# An antibody Fv against an S24/S26 family peptidase, one mutation at a time

The target is an S24/S26 family peptidase from Bacillota; the sequence used may be one domain of it.

Target sequence: MKQTGNIEQCLKDMGFAVVPISGTSMWPLLKEGKSQVQLVSGRTKQLKKGDIVLYRRKDGTLVLHRIIKIVKNNTYLVCGDHQWKSEEQIREDQILAAAQGFFINGRYIDEKIWWYRLYQKIWNGNLTIRRCCLAFLRLTGLEKKSLK

Starting antibody, heavy (H:) and light (L:) variable domains, each numbered sequentially: VH: EVQLQESGPSLVKPSQTLSLTCSVTGDSVTRNVWSWIRKFPGNKLEYMGYISYKGSTYYHPSLKSRISITRDTSKNQYYLQLNSVTTEDTATYYCASTTGDVWGAGTTVTVSS VL: DIVLTQSPATLSVTPGDSVSLSCRASQSIDLILHWYQQKSHESPRLLIKYASALESGIPSRFSGSGSGTDFTLSINSVETEDFGMYFCQQIYTREFTFGGGTKLEIK

The two are predicted to dock like this:
Amino acid sequence: MKQTGNIEQCLKDMGFAVVPISGTSMWPLLKEGKSQVQLVSGRTKQLKKGDIVLYRRKDGTLVLHRIIKIVKNNTYLVCGDHQWKSEEQIREDQILAAAQGFFINGRYIDEKIWWYRLYQKIWNGNLTIRRCCLAFLRLTGLEKKSLK
Amino acid sequence: EVQLQESGPSLVKPSQTLSLTCSVTGDSVTRNVWSWIRKFPGNKLEYMGYISYKGSTYYHPSLKSRISITRDTSKNQYYLQLNSVTTEDTATYYCASTTGDVWGAGTTVTVSS
Amino acid sequence: DIVLTQSPATLSVTPGDSVSLSCRASQSIDLILHWYQQKSHESPRLLIKYASALESGIPSRFSGSGSGTDFTLSINSVETEDFGMYFCQQIYTREFTFGGGTKLEIK
Repeated sequence: MKQTGNIEQCLKDMGFAVVPISGTSMWPLLKEGKSQVQLVSGRTKQLKKGDIVLYRRKDGTLVLHRIIKIVKNNTYLVCGDHQWKSEEQIREDQILAAAQGFFINGRYIDEKIWWYRLYQKIWNGNLTIRRCCLAFLRLTGLEKKSLK
Repeated sequence: EVQLQESGPSLVKPSQTLSLTCSVTGDSVTRNVWSWIRKFPGNKLEYMGYISYKGSTYYHPSLKSRISITRDTSKNQYYLQLNSVTTEDTATYYCASTTGDVWGAGTTVTVSS
Repeated sequence: DIVLTQSPATLSVTPGDSVSLSCRASQSIDLILHWYQQKSHESPRLLIKYASALESGIPSRFSGSGSGTDFTLSINSVETEDFGMYFCQQIYTREFTFGGGTKLEIK
């Protein structure tokens, strides 16, 4: 059983997995084809605002997004870093794992490192500010250059 | 702070069962994946197996007919049983988190007549 | 099964030397490799996670590199407390195989 194989089975059997990033929803932190994320099964870590989680949507799709808000009845509001519209009513039982670290530019970055904590606070603090930042990056061409 | 402590006999006779206990403090035995690892004379490490947070187990194929890993959630302990030991099972036995960041002090077990 | 081959088996150096220890996997394991140090009469100590990430509390003179099948642990300016055994471990498959080890000893 390979860590980069069946994600669900790896998490079930070993309690952790390393998965490649697919899509652009976690840009600018995580880039398709360049970044990977280290996931730990959801019961080894208490979930909090700002955590990145792997969850299963109703249609069976696995999605990796950030917790924006914890609401009553252990439900979560999540949003990809490249987005400003949140996905509501994510239940705890839909969450398979949370990120503990990232592989960026061939290096492992622990979630506790100071610049990530700063990024997490700034980027996750206000979706309106994020929307403005994304518009600026789009207008200047920096988003397009980075996504290439 | 998570701490692991091995306990059990230091001398076991051939053909007997080796039984070791790992006591976990600072974490719940059900909230991590816990390993048994041994170091032979000659400084070779062998990964023996694990017990996952949901209780499923993995055993190294060379040991799977003889090994059992179990746990007791009320005592916050997990255990190693190794049946039908020989002198080749003489080693220092460690409990550890599967992520490798926490290790017990190790317990040396000699298999001898 | 994945076999990890560490070389050299023994490395004799003078404190202050810089050294590199090799770990080669029999098949690609991506970046999913840890490095451990074990001094005499001590438990193994995690040094490097996922090929290159320094574990908390480990001196910056230690570094790791490599991917796929070839991995290197480097020690810049070896200190007297660095002598002992060094092991790589793959966690790509659930066998969690260790390498045979490299003994770092004083010349």

Every structure here is computed, not measured, and so is every outcome: a change in binding means that a structure prediction model rated the variant's interface higher or lower. Whether any of these designs really binds is unknown.

## The light chain: L2, L3 and a framework lysine

The first design carried L:A53->G, in CDR-L2. The calculation strongly favored it, and it became the incumbent. The alanine had packed against the target's Y108, and the glycine hardly meets that residue. The gains were next door: L:Y50 picked up a hydrogen bond to the target's Q3, and the side chain of L:S52 gained one to the backbone of Y108. Perhaps the smaller residue let its neighbors settle closer, though the contacts alone don't prove it.

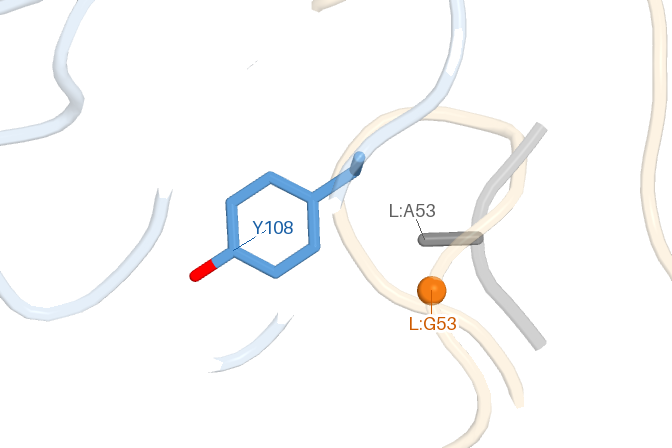
Close-up of L:A53->G with the target's Y108; the old side chain is gray, the new one orange and the target residue blue. Dashes in these pictures mark polar contacts in a single prediction; only those that persist from model to model count as bonds in the text.

Next came L:R94->G, in CDR-L3. It was strongly disfavored, and the incumbent stayed. The arginine had lain against the target's M14. The glycine variant gave no reliable structure, so its contacts can't be read. Glycine has no side chain to cover M14, which is the likeliest reason for the drop.

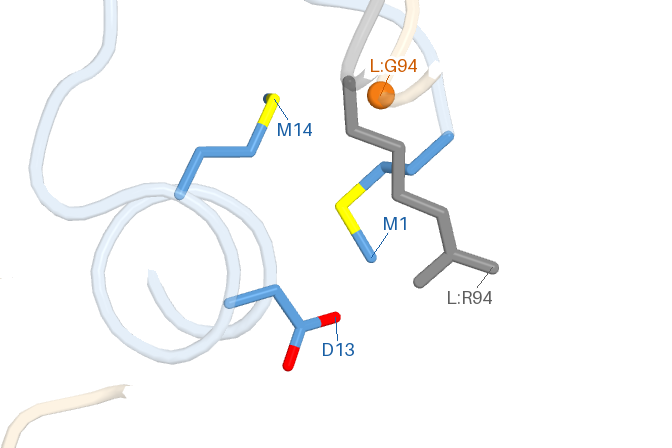
Close-up of L:R94->G with the target's M1, D13 and M14.

L:K49->L altered a framework position beside CDR-L2. This too was strongly disfavored, and the incumbent was kept. The lysine had packed on Y108 and formed a salt bridge with the target's D110. Leucine could still offer a greasy surface, but it has no charge to pair with the aspartate, and that loss probably mattered most. The model did not settle on a dependable pose for this variant.

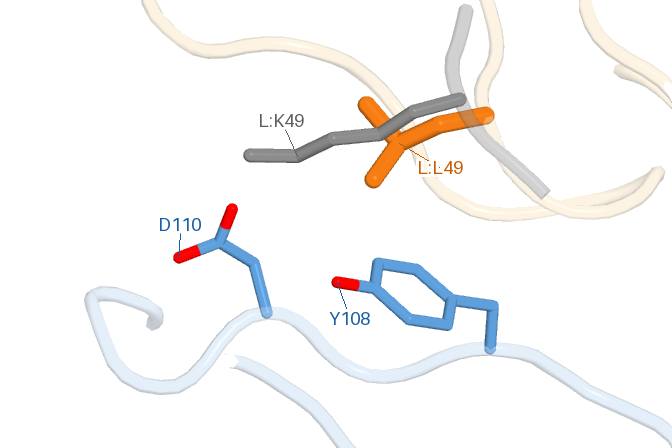
Close-up of L:K49->L with the target's Y108 and D110.

L:R94->Q returned to the L3 position with a polar, uncharged side chain. The calculation was indifferent, so the incumbent didn't change. The glutamine kept the packing on M14, added contact with the target's M1, and formed a hydrogen bond between its own backbone and that of M1. H:V33 also came to rest on M14. Keeping a side chain over M14 seems to have been enough, even without the positive charge.

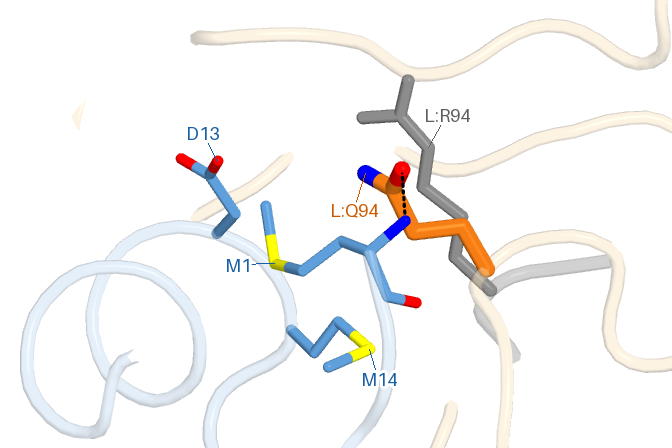
Close-up of L:R94->Q with the target's M1, D13 and M14.

The following design combined H:S56->W + L:Y50->S + L:R94->H. It was strongly disfavored and set aside. In the incumbent, H:S56 only grazed the target's K12 and D13, while L:Y50 was a hub, hydrogen-bonded to Q3 and packed on Q38, F103 and Y108. L:R94 covered M14. No trustworthy pose emerged for the triple variant, so the blame can't be divided. Still, serine is too small to replace what a tyrosine covers, and that may have contributed.

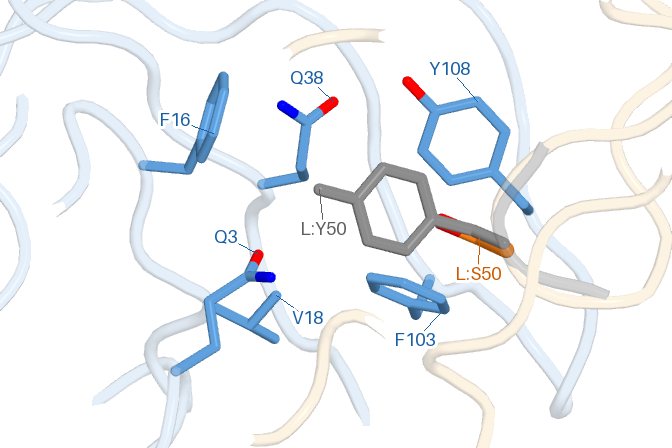
Close-up of L:Y50->S, laid onto the earlier design's pose, with the target's Q3, F16, V18, Q38, F103 and Y108.

## CDR-H2 and the tyrosine at the center of L2

H:Y53->L changed a CDR-H2 residue that rested on the target's S41 and R43. The calculation favored it, and it became the incumbent. The leucine kept S41 but gave up R43, so its own contacts don't explain the gain. Other changes accompanied it: the hydrogen bond from H:Y50 moved from the backbone of D13 to that residue's side chain, and L:I91 began to pack on the target's F16.

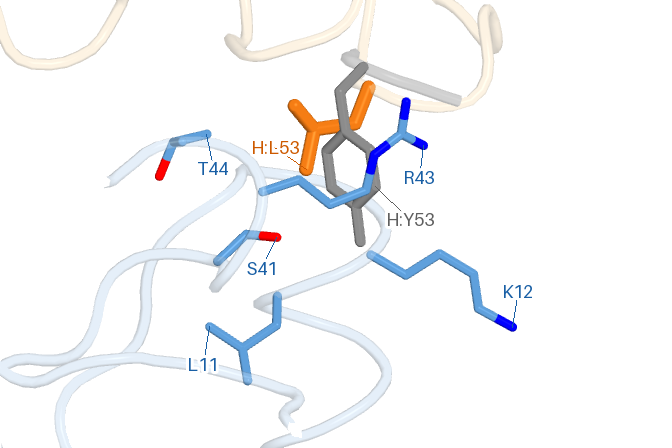
Close-up of H:Y53->L with the target's L11, K12, S41, R43 and T44.

Three mutations were then made together: H:R31->Q + L:Y50->W + L:S56->Y. They were neither favored nor disfavored, and the incumbent held. The tryptophan kept the packing on Q38, F103 and Y108 and added F16 and V18, but lost the tyrosine's contact and hydrogen bond with Q3. Hydrogen bonds from H:Y50 to D13 and from the backbone of L:I91 to Q3 also vanished. The other two positions made only marginal contact before and after. Broader aromatic packing may have offset the lost polar contacts.

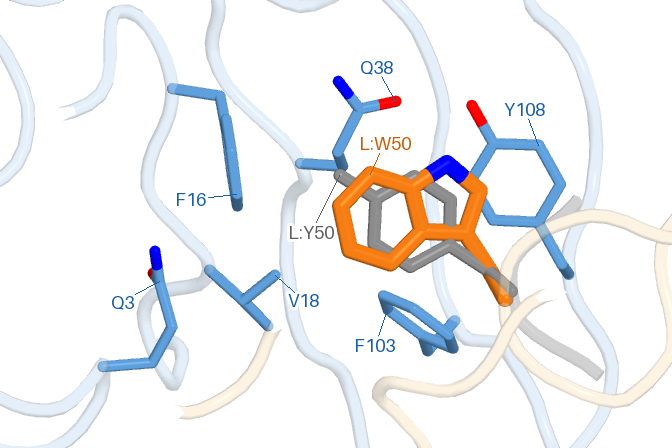
Close-up of L:Y50->W with the target's Q3, F16, V18, Q38, F103 and Y108.

Another triple, H:Y50->T + L:Y50->G + L:Y92->F, touched three tyrosines. The calculation strongly disfavored it, leaving the incumbent in place. H:Y50 had packed on D13 and M14 with a hydrogen bond to D13; L:Y50 had held Q3, Q38, F103 and Y108; L:Y92 had lain on the target's K2 and T4, its backbone bonded to that of Q3. The variant had no dependable pose. Two large aromatic side chains were cut down at once, a plausible cause, but the design can't say which counted more.

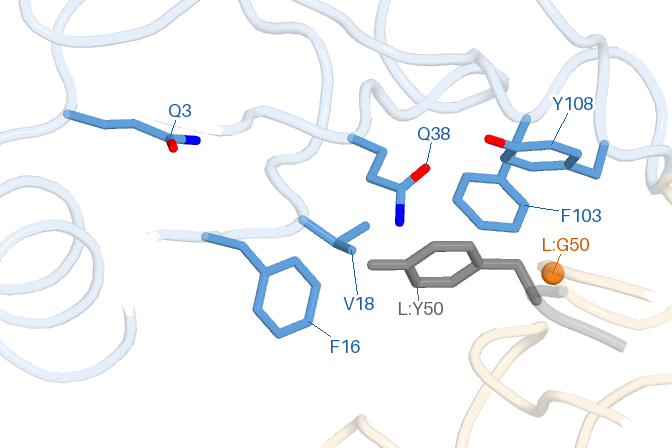
Close-up of L:Y50->G with the target's Q3, F16, V18, Q38, F103 and Y108.

L:R94->F put an aromatic ring at the L3 position. The result was level with the incumbent, which was retained. By now the arginine formed a salt bridge with D13 as well as packing on M14. Phenylalanine gave up the charge pairing but spread over M1, K2, Q3, C10, M14 and F16, with a backbone hydrogen bond to the backbone of M1. Nearby, H:L53 moved onto D13 and M14 while H:Y50 lost its hold on D13. Wider hydrophobic contact probably compensated for the missing charge.

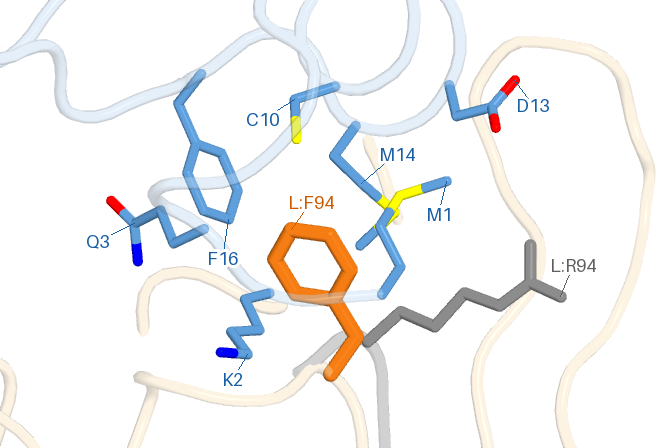
Close-up of L:R94->F with the target's M1, K2, Q3, C10, D13, M14 and F16.

H:T30->Q + H:L53->T + L:Y50->F came next as a set. It was disfavored, and the incumbent remained. H:T30 had no steady contact in either form. At H:53, threonine only brushed S41, where leucine had packed. At L:50, phenylalanine kept Q38, F103 and Y108 and reached F16, but without a hydroxyl it lost the hydrogen bond to Q3. The tryptophan design had lost that bond too without being disfavored, so its absence alone is not a sufficient explanation.

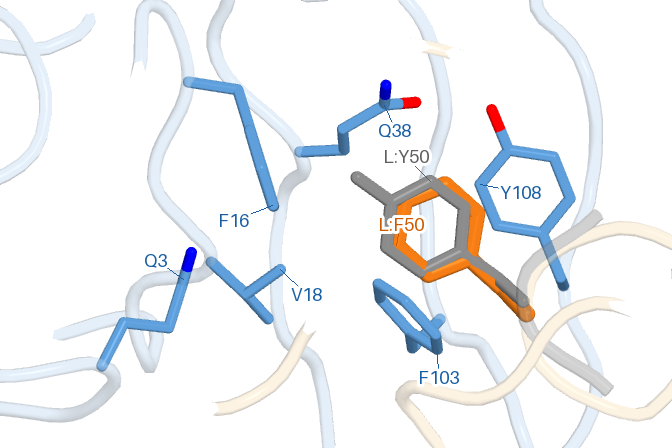
Close-up of L:Y50->F with the target's Q3, F16, V18, Q38, F103 and Y108.

## The tip of CDR-H3

H:T98->N changed a CDR-H3 residue lying against F16. The calculation saw no real difference, and the incumbent stayed. Asparagine kept the packing on F16 and its side chain gained a hydrogen bond to the backbone of M14. Why that extra bond brought no predicted benefit isn't evident from the contacts.

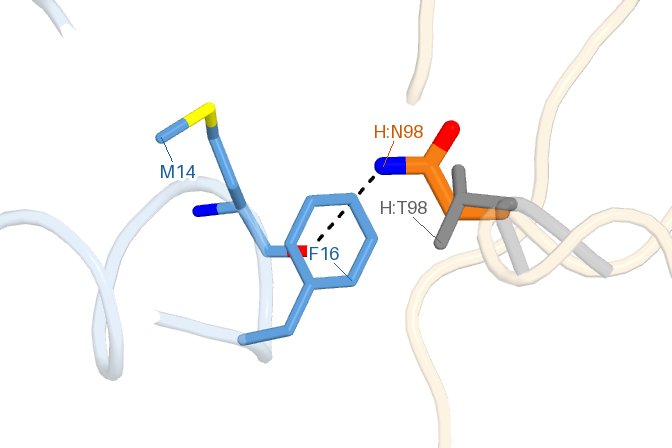
Close-up of H:T98->N with the target's M14 and F16.

## The rim: H2 and L2 against polar surface

A further set joined H:K54->E + L:D30->E + L:S52->N. It was favored, and became the incumbent. H:K54 had no steady partner, whereas the glutamate formed a salt bridge with the target's R43. L:S52 had bonded to the backbone of Y108; the asparagine side chain did so too, added the backbone of G106, and packed on R107. L:E30 merely skimmed T4 and Q36. The new charge pairing and polar contacts are likely contributors, though their shares can't be separated.

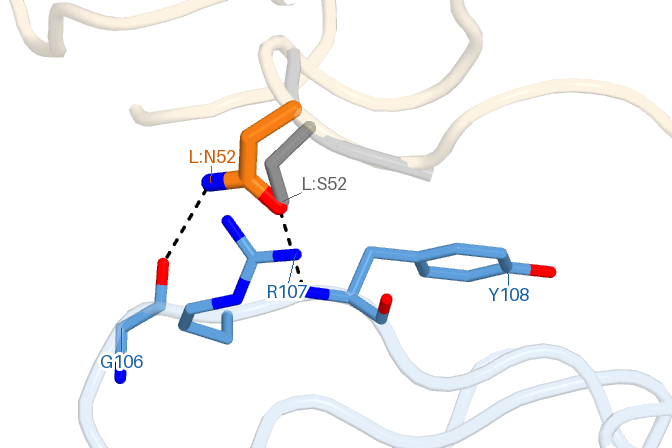
Close-up of L:S52->N with the target's G106, R107 and Y108.

H:N32->S + H:Y50->P + L:N52->L followed. The calculation disfavored this design, so the incumbent stood. H:S32, like the asparagine before it, just touched T44. H:P50 still packed on M14 but lost both the packing and the hydrogen bond to D13. L:L52 stayed on R107 without the bonds to the backbones of G106 and Y108, and the salt bridge from H:E54 to R43 disappeared as well. Replacing two polar side chains with nonpolar ones at these spots probably hurt, but the two effects are mixed.

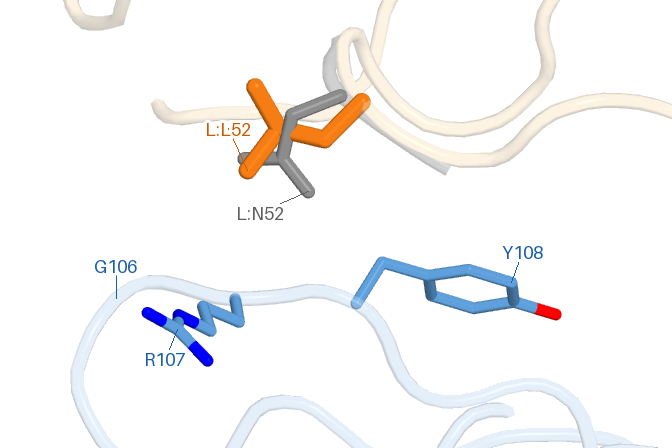
Close-up of L:N52->L with the target's G106, R107 and Y108.

H:N32->L + L:K49->H + L:N52->D was strongly disfavored, and the incumbent was kept. It replaced the lysine paired with D110 and the asparagine bonded to the G106 and Y108 backbones, along with H:N32 at the edge near T44. The model offered no reliable pose. Histidine is usually mostly uncharged at neutral pH, so a weakened pairing with D110 is a reasonable suspect, in keeping with the leucine result at L:49.

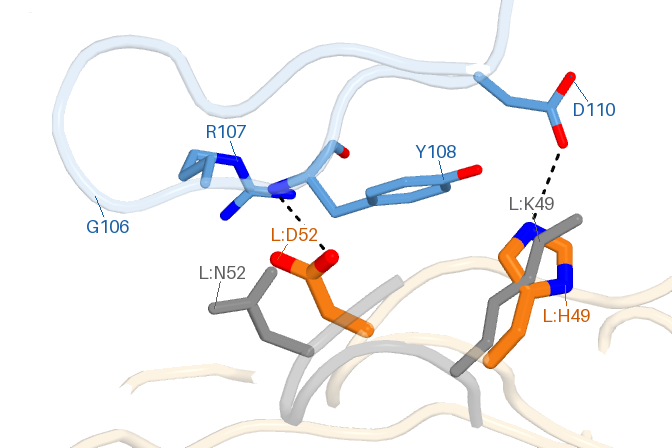
Close-up of L:N52->D and L:K49->H with the target's G106, R107, Y108 and D110.

## The L3 tyrosine over the target's N-terminal strand of residues

L:Y92->F removed one hydroxyl from CDR-L3. It came out even, and the incumbent was not replaced. Both side chains packed on K2, and both residues kept the backbone-to-backbone hydrogen bond with Q3. The hydroxyl had no recorded partner in the incumbent, which fits the lack of change.

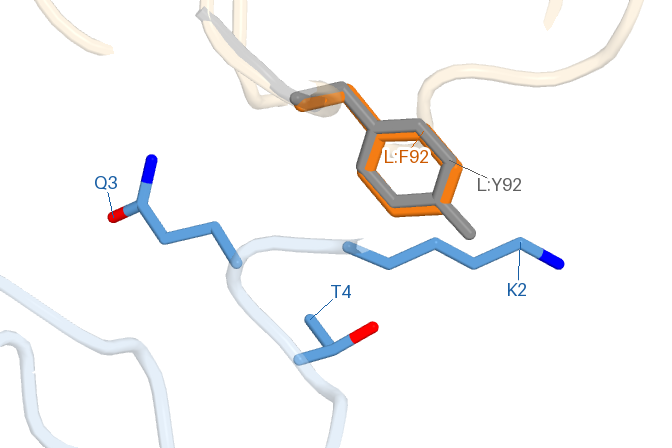
Close-up of L:Y92->F with the target's K2, Q3 and T4.

The best design overall was therefore the one that brought in H:K54->E, L:D30->E and L:S52->N on top of L:A53->G and H:Y53->L. The calculation strongly favored it over the starting antibody.

Final antibody, heavy and light variable domains: VH: EVQLQESGPSLVKPSQTLSLTCSVTGDSVTRNVWSWIRKFPGNKLEYMGYISLEGSTYYHPSLKSRISITRDTSKNQYYLQLNSVTTEDTATYYCASTTGDVWGAGTTVTVSS VL: DIVLTQSPATLSVTPGDSVSLSCRASQSIELILHWYQQKSHESPRLLIKYANGLESGIPSRFSGSGSGTDFTLSINSVETEDFGMYFCQQIYTREFTFGGGTKLEIK

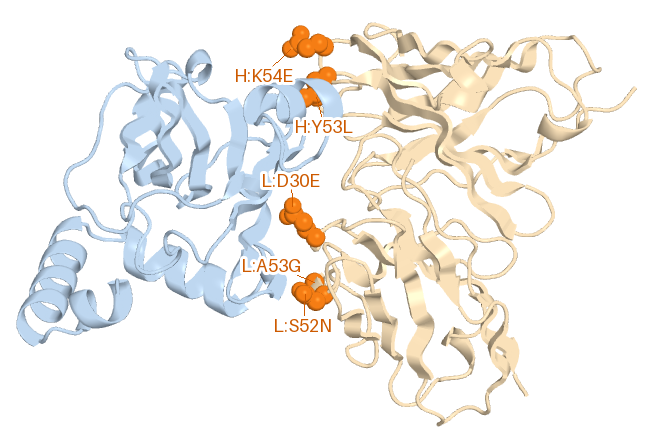
The whole final complex, with the target pale blue, the binder pale orange and the side chains that differ from the start shown as orange spheres.

## What this target wants from a binder

The predictions favor a light chain that does much of the holding. L:49 should keep a lysine facing D110; leucine alone was strongly disfavored. L:94 needs a side chain that covers M14: arginine, glutamine and phenylalanine all served, while glycine did not. L:50 appears to want a large aromatic residue across Q38, F103 and Y108. Serine and glycine appeared there only in strongly disfavored combinations, so that lesson is less certain.

Beside it, glycine suited L:53, and asparagine at L:52 looks well matched to the exposed backbone of G106 and Y108, though it was only tested in company. At L:92 the ring suffices without its hydroxyl.

On the heavy chain, tyrosine at H:50 is worth keeping against D13 and M14, since both designs that replaced it lost ground alongside other changes. Leucine was favored over tyrosine at H:53, and glutamate at H:54 can pair with R43. H:98 tolerates threonine or asparagine against F16. What the predictions advise against is stripping side chains away from M14 or removing the positive charge opposite D110.